# Mutating a nanobody against an MGMT family protein

The starting design was a 116-residue nanobody (VHH) that sat on an MGMT family protein mainly through CDR2 and CDR3.

Target: MSDFAGRVYDLLLKVPEGKVTTYKVLAEMLGTKAYRAVGQVLKRNPDAPKVPCHRVVNSDGRLGGFMGERDGEAIEKKINLLRKEGVVVKDGQVMRFEKLLWKGEEKE

Starting nanobody: EVQLVESGGGLVQAGGSLRLFCAASGFTVSSYVMAWLRQAPGKRREWVALINTVGNKLYADSVKDRFTISRDNAKNTVSLQMNSLKPEDTAIYFCARLEDGEYDLWGQGTQVTVSS

Predicted starting complex, target first:
Amino acid sequence: MSDFAGRVYDLLLKVPEGKVTTYKVLAEMLGTKAYRAVGQVLKRNPDAPKVPCHRVVNSDGRLGGFMGERDGEAIEKKINLLRKEGVVVKDGQVMRFEKLLWKGEEKE
Amino acid sequence: EVQLVESGGGLVQAGGSLRLFCAASGFTVSSYVMAWLRQAPGKRREWVALINTVGNKLYADSVKDRFTISRDNAKNTVSLQMNSLKPEDTAIYFCARLEDGEYDLWGQGTQVTVSS
Repeated sequence: MSDFAGRVYDLLLKVPEGKVTTYKVLAEMLGTKAYRAVGQVLKRNPDAPKVPCHRVVNSDGRLGGFMGERDGEAIEKKINLLRKEGVVVKDGQVMRFEKLLWKGEEKE
Repeated sequence: EVQLVESGGGLVQAGGSLRLFCAASGFTVSSYVMAWLRQAPGKRREWVALINTVGNKLYADSVKDRFTISRDNAKNTVSLQMNSLKPEDTAIYFCARLEDGEYDLWGQGTQVTVSS
């Protein structure tokens, strides 16, 4: 596994239950603007949901795909995982997104 | 002629504090993700802390709530405040620049030794 993919998974493991993050935040922690590359790594996550790729959403708080799929079954699975963690999704949108957004452990 | 130079290491008693500094030349620290890593004798180098371009910070679990990464954009430096030091924190500490998911620039390191 590449050092990049490992760093993405290590970051995901730090995202707390009950929070969400974004492809942009993960990329910013890795010093890259390659949001699609982050997405490809999440798609290939070998250990979901222990490595919690379901906590990654788009920057506007809308759900993206899940495990490489965007169909209703995959999206419903993602919603259910988030719901078990207290994250409410309505019409494809994470409710209270700005409150639930994880950007790291401290802000300068 | 890009360069990172660490300083501030030394010998300290357990429970004490140290502040490390990393001076950057040839680039602006606020334009990159900057990190501290450390390597204890006989161990692999491990990540300690980072600060990204927008000022968000992340820490290894072993140092969380004891260490603080900061930057001073006017002086073009990154620092690591280390409180409540333990003998297990004994290591060479490195400052590094992260770009596109890879550490592409390293300092020479500064030794921190914590005596019991």

Numbering is sequential along each chain, not an antibody scheme. CDR2 ran alongside the target's strand E105–K107 and the following E108, forming backbone hydrogen bonds. Nanobody K57 and framework residues K64 and R71 made salt bridges to the glutamates there, while framework D61 paired with target K14. CDR3 lay against the target's helical R7 and L30 and its loop residues G31 and T32.

All structures and outcomes here were computed, and none was tested experimentally. Each trial was built on and compared with the best design so far, the incumbent.

## Trial 1

L58W/G101I/E102F made predicted affinity much lower. In CDR2, L58 had packed against target K14, W102 and E105. In CDR3, G101 had hydrogen-bonded through its backbone to target R7 and L30, and E102 had formed a salt bridge with R7. The variant had no reliable pose; added bulk may have been responsible, but no single mutation could be blamed.

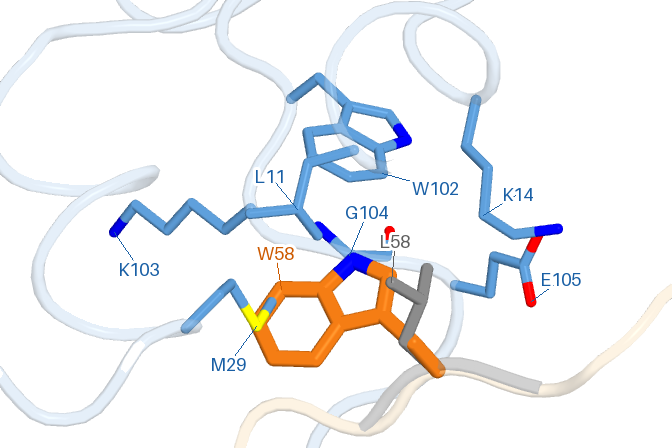
L58W overlaid on the incumbent's pose near target K14, W102 and E105, with the old side chain gray, the new one orange and target residues blue. These views use one predicted model apiece and draw its polar contacts as dashes; only those that persist from model to model count as bonds in the text.

## Trial 2

E102N left predicted affinity essentially unchanged, and the incumbent stayed. The neutral asparagine only grazed target R7, suggesting that the glutamate's salt bridge had contributed little.

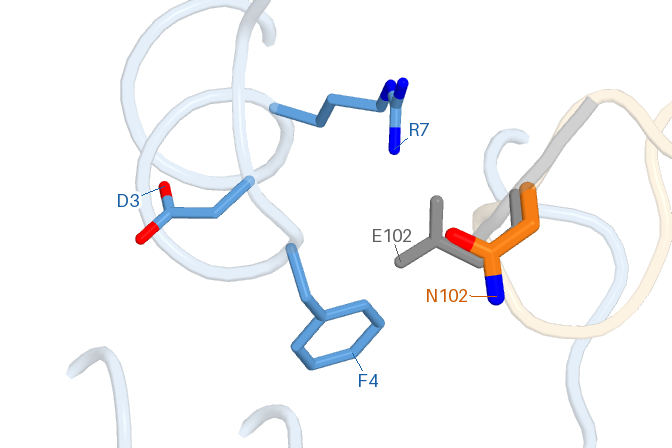
E102N beside target D3, F4 and R7.

## Trial 3

With K57N/Y59N/D100L, the modelled interface deteriorated sharply. Nanobody K57 and Y59 had both engaged target E106, by a salt bridge and a hydrogen bond respectively, while D100 had hydrogen-bonded to target G31 and T32. No dependable pose emerged. Asparagines would offer less reach and no positive charge, and leucine's side chain cannot hydrogen-bond.

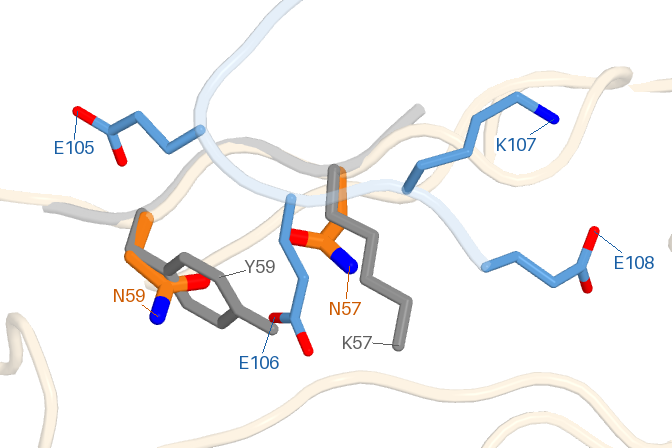
K57N and Y59N overlaid on the incumbent's pose along target E105–E108.

## Trial 4

Predicted affinity was far lower for K57T/L58F/D100A. The mutations removed the charge facing target E106, put a ring beside target W102 and took away the carboxylate near target T32. With the placement uncertain, their effects could not be separated.

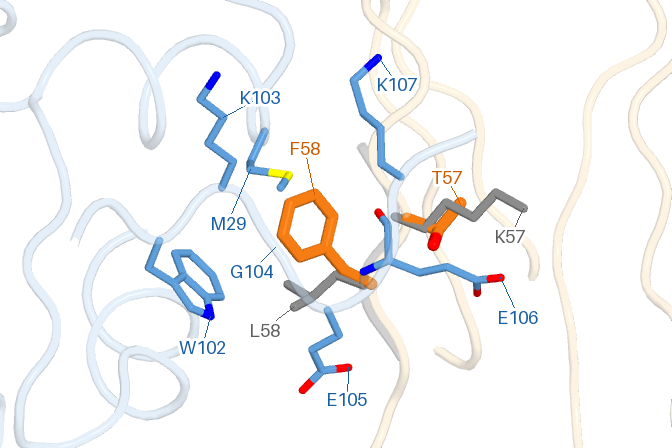
K57T and L58F overlaid on the incumbent's pose near target W102, E105 and E106.

## Trial 5

V33Y/E99R/D100M caused the modelled interface to deteriorate badly. CDR1's V33 had rested on target G31, E99 had only skimmed L30 and G31, and D100 had bonded to G31 and T32. Larger side chains may have crowded this loop, though no trustworthy pose was available to show it.

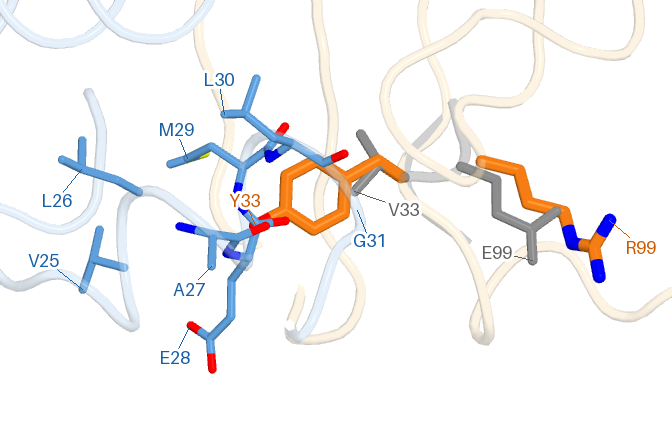
V33Y and E99R overlaid on the incumbent's pose near target L30 and G31.

## Trial 6

I51G/N52S/L58Q gave much lower predicted affinity. These CDR2 residues had packed on target E108, M29 and the patch around W102, respectively. Smaller or more polar replacements plausibly weakened that packing, but the variant could not be placed reliably.

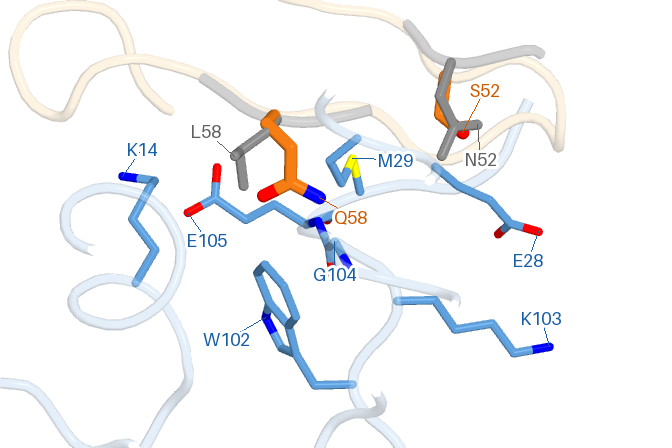
N52S and L58Q overlaid on the incumbent's pose near target K14, M29 and W102.

## Trial 7

G55K alone made the modelled interface deteriorate severely. Nanobody G55 had shared a backbone hydrogen bond with target E108, and the lysine variant had no credible pose despite the nearby negative charge. Glycine can adopt backbone angles that strain other residues, which this CDR2 turn may have needed.

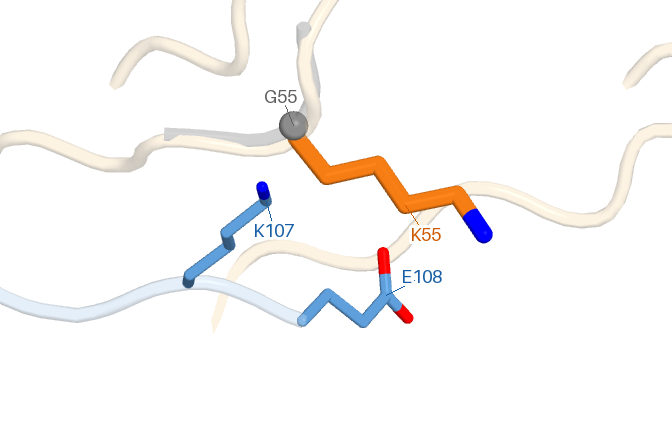
G55K beside target K107 and E108.

## Trial 8

For N52H/V54D/N56Q, predicted affinity was much lower. Nanobody N52 had packed on target M29, V54 had made a backbone hydrogen bond to K107, and N56 had lain against K103 and K107. An aspartate near lysines might look attractive, but the combination had no convincing pose, and the old contacts did not reveal why.

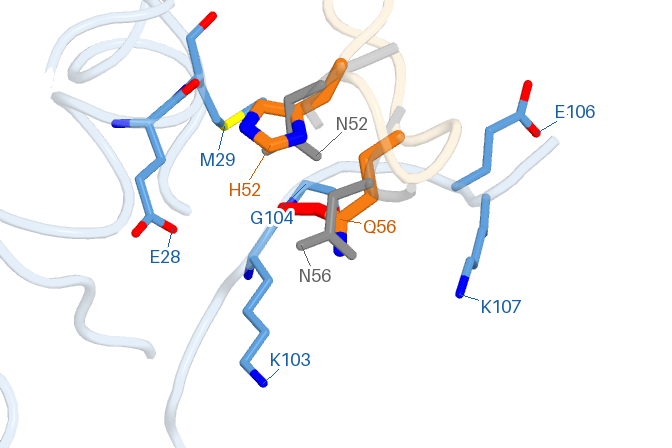
N52H and N56Q near target M29, K103 and K107.

## Trial 9

E102H made no appreciable difference to predicted affinity and was not kept. The histidine had no lasting target contact, again implying that the salt bridge to target R7 was dispensable.

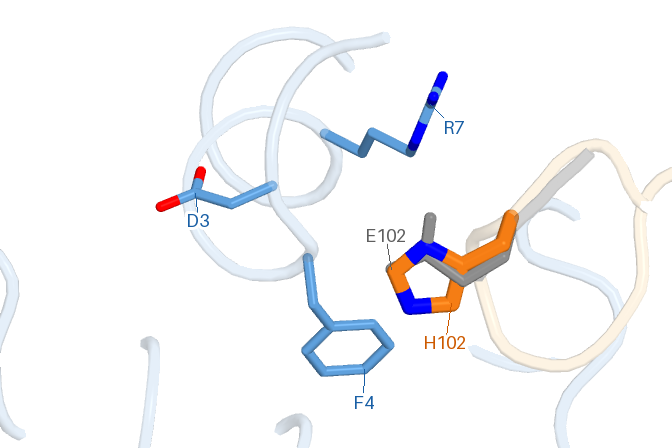
E102H near target D3, F4 and R7.

## Trial 10

Predicted affinity was far lower with L58K, which had no well-defined pose. Leucine had offered a compact hydrophobic surface to target W102 and the side chains of K14 and E105. Lysine probably fitted that space poorly and brought a like charge toward K14.

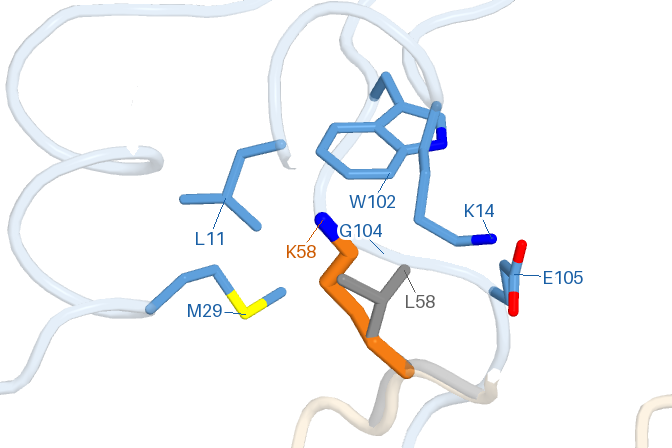
L58K overlaid on the incumbent's pose near target K14, W102 and E105.

## Trial 11

V54L/D100E/G101A gave higher predicted affinity and became the incumbent. Nanobody L54 kept the backbone bond to target K107 and reached helical E28. The longer E100 preserved the bonds to target G31 and T32 while adding packing on T32. A101 retained its backbone bonds and set its methyl group against target F4.

Nanobody E102 lost its salt bridge to target R7. Modest extensions that preserved backbone bonding seemed to suit these sites, although the credit belonged to the set as a whole.

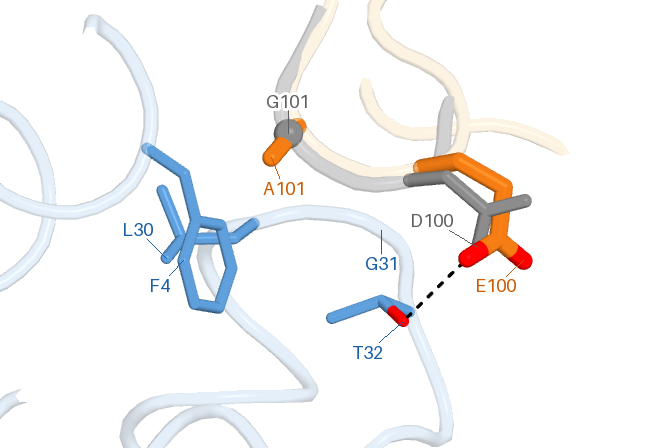
D100E and G101A beside target F4, L30, G31 and T32.

## Trial 12

The modelled interface improved with N56W, which was carried forward. Asparagine had packed on target K103 and K107; tryptophan kept both and also covered G104 and E106. Its broad ring likely suited the exposed backbone at glycine and the aliphatic stems of the charged residues. The gain came even though nanobody L54 lost contact with target E28.

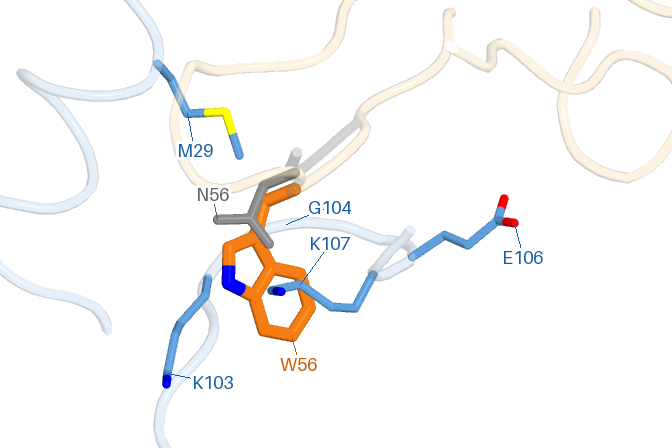
N56W among target K103, G104, E106 and K107.

## Trial 13

I51D/G55P/L58S made predicted affinity much lower, with no reliable pose. Aspartate introduced negative charge where isoleucine had packed on target E108. Proline constrained the turn that had bonded to E108, and serine removed most of leucine's packing surface. Any of these could have contributed.

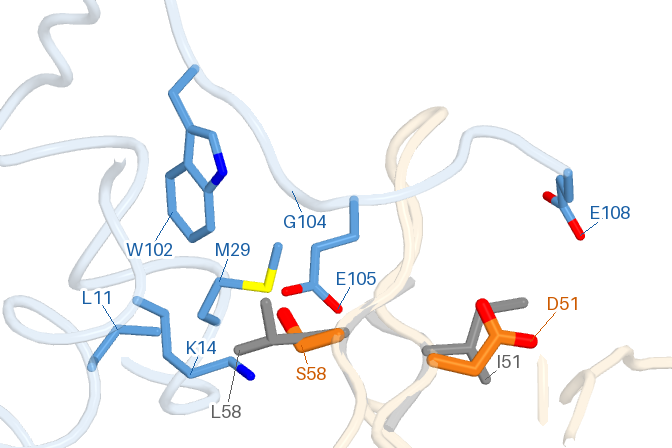
I51D and L58S overlaid on the incumbent's pose near target K14, W102 and E108.

## Trial 14

Predicted affinity was lower for W56N/E100D/E102S. The reversions gave up packing on target G104 and E106 at position 56 and on target T32 at position 100. Serine removed the like-charge approach of nanobody E102 to target D3 without forming a stable contact, and nanobody Y59 regained packing on target E106. Neither compensated, consistent with the value of tryptophan in trial 12.

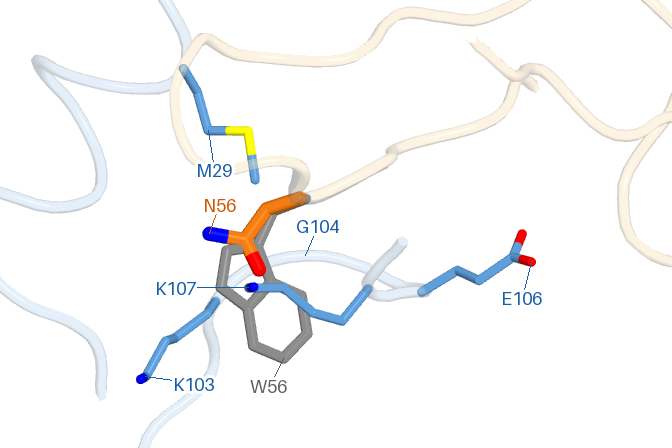
W56N beside target K103, G104, E106 and K107.

## Trial 15

With L58F, the modelled interface deteriorated markedly. Phenylalanine still touched target W102, but traded leucine's contacts with K14 and E105 for M29 and G104. Hydrophobicity alone was apparently insufficient; leucine's size and branched shape seemed to matter too.

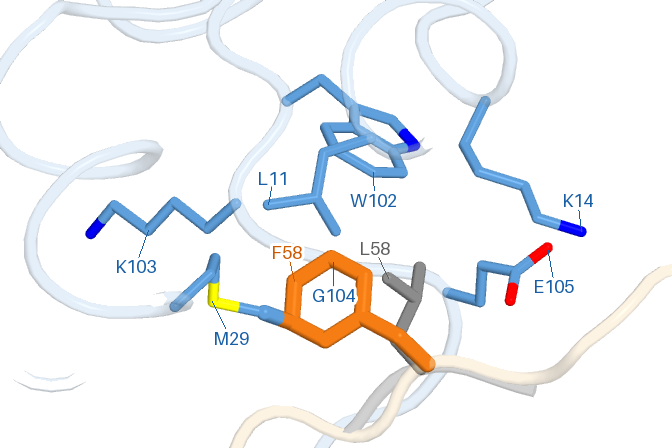
L58F among target K14, M29, W102, G104 and E105.

## Trial 16

I51F/G55R/K57T resulted in far lower predicted affinity. All three original residues had contacted target E108, and K57 had also made the salt bridge to E106. The variant's position was unresolved. Losing glycine may have been enough, as in trial 7, but the other mutations confounded that reading.

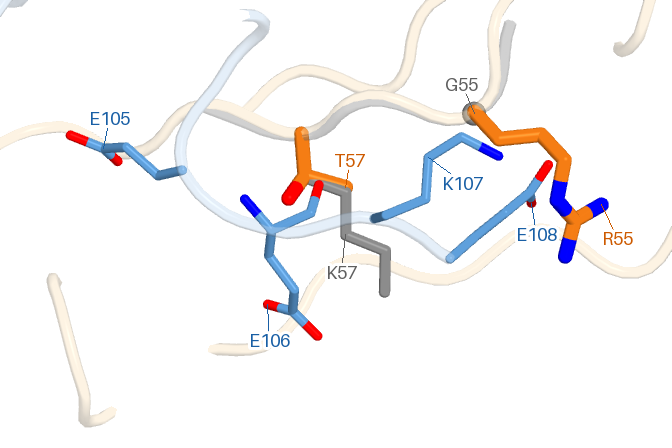
G55R and K57T overlaid on the incumbent's pose along target E105–E108.

## Trial 17

E102K left predicted affinity about level, so the incumbent remained. Reversing the charge removed the possible repulsion from target D3, but lysine found no persistent partner. Framework W47 gained packing on target K14 without evident benefit.

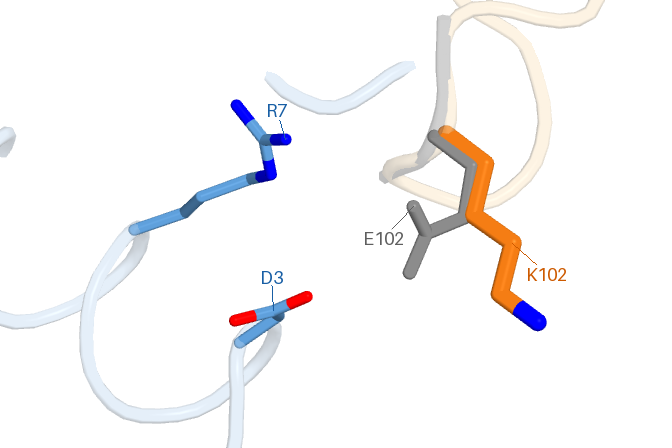
E102K near target D3 and R7.

## What the target wants from a binder

The best design came from trial 12 and carried V54L/N56W/D100E/G101A. It had a confidently modelled interface and much higher predicted affinity than the start.

Final nanobody: EVQLVESGGGLVQAGGSLRLFCAASGFTVSSYVMAWLRQAPGKRREWVALINTLGWKLYADSVKDRFTISRDNAKNTVSLQMNSLKPEDTAIYFCARLEEAEYDLWGQGTQVTVSS

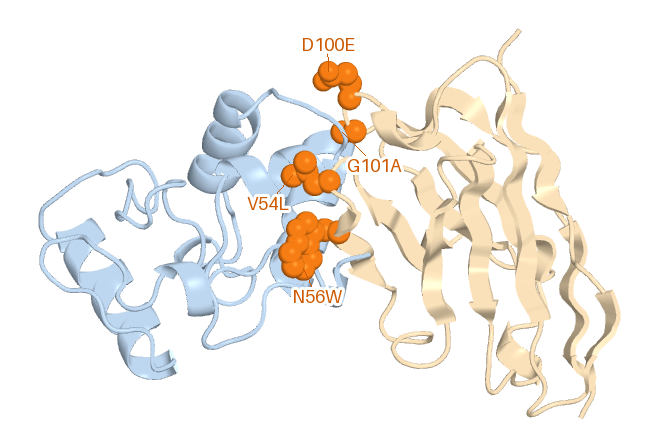
The final complex, with the target pale blue, the nanobody pale orange and side chains that differ from the start as orange spheres.

The predictions favored a CDR2 whose backbone paired with target E105–E108, with glycine at nanobody position 55, tryptophan at 56 and leucine at 58. Single mutations supported each of those choices. Nanobody K57, Y59, K64 and R71 supplied charged or polar partners for the target's glutamates, though none was tested alone.

In CDR3, the predictions favored E100 against target T32 and a small A101 against target F4, introduced together with CDR2's L54. Nanobody position 102 tolerated neutral and positive replacements without gain. The changes to avoid were replacing G55 and putting a charge or an aromatic ring at 58; every variant that altered either position had much lower predicted affinity.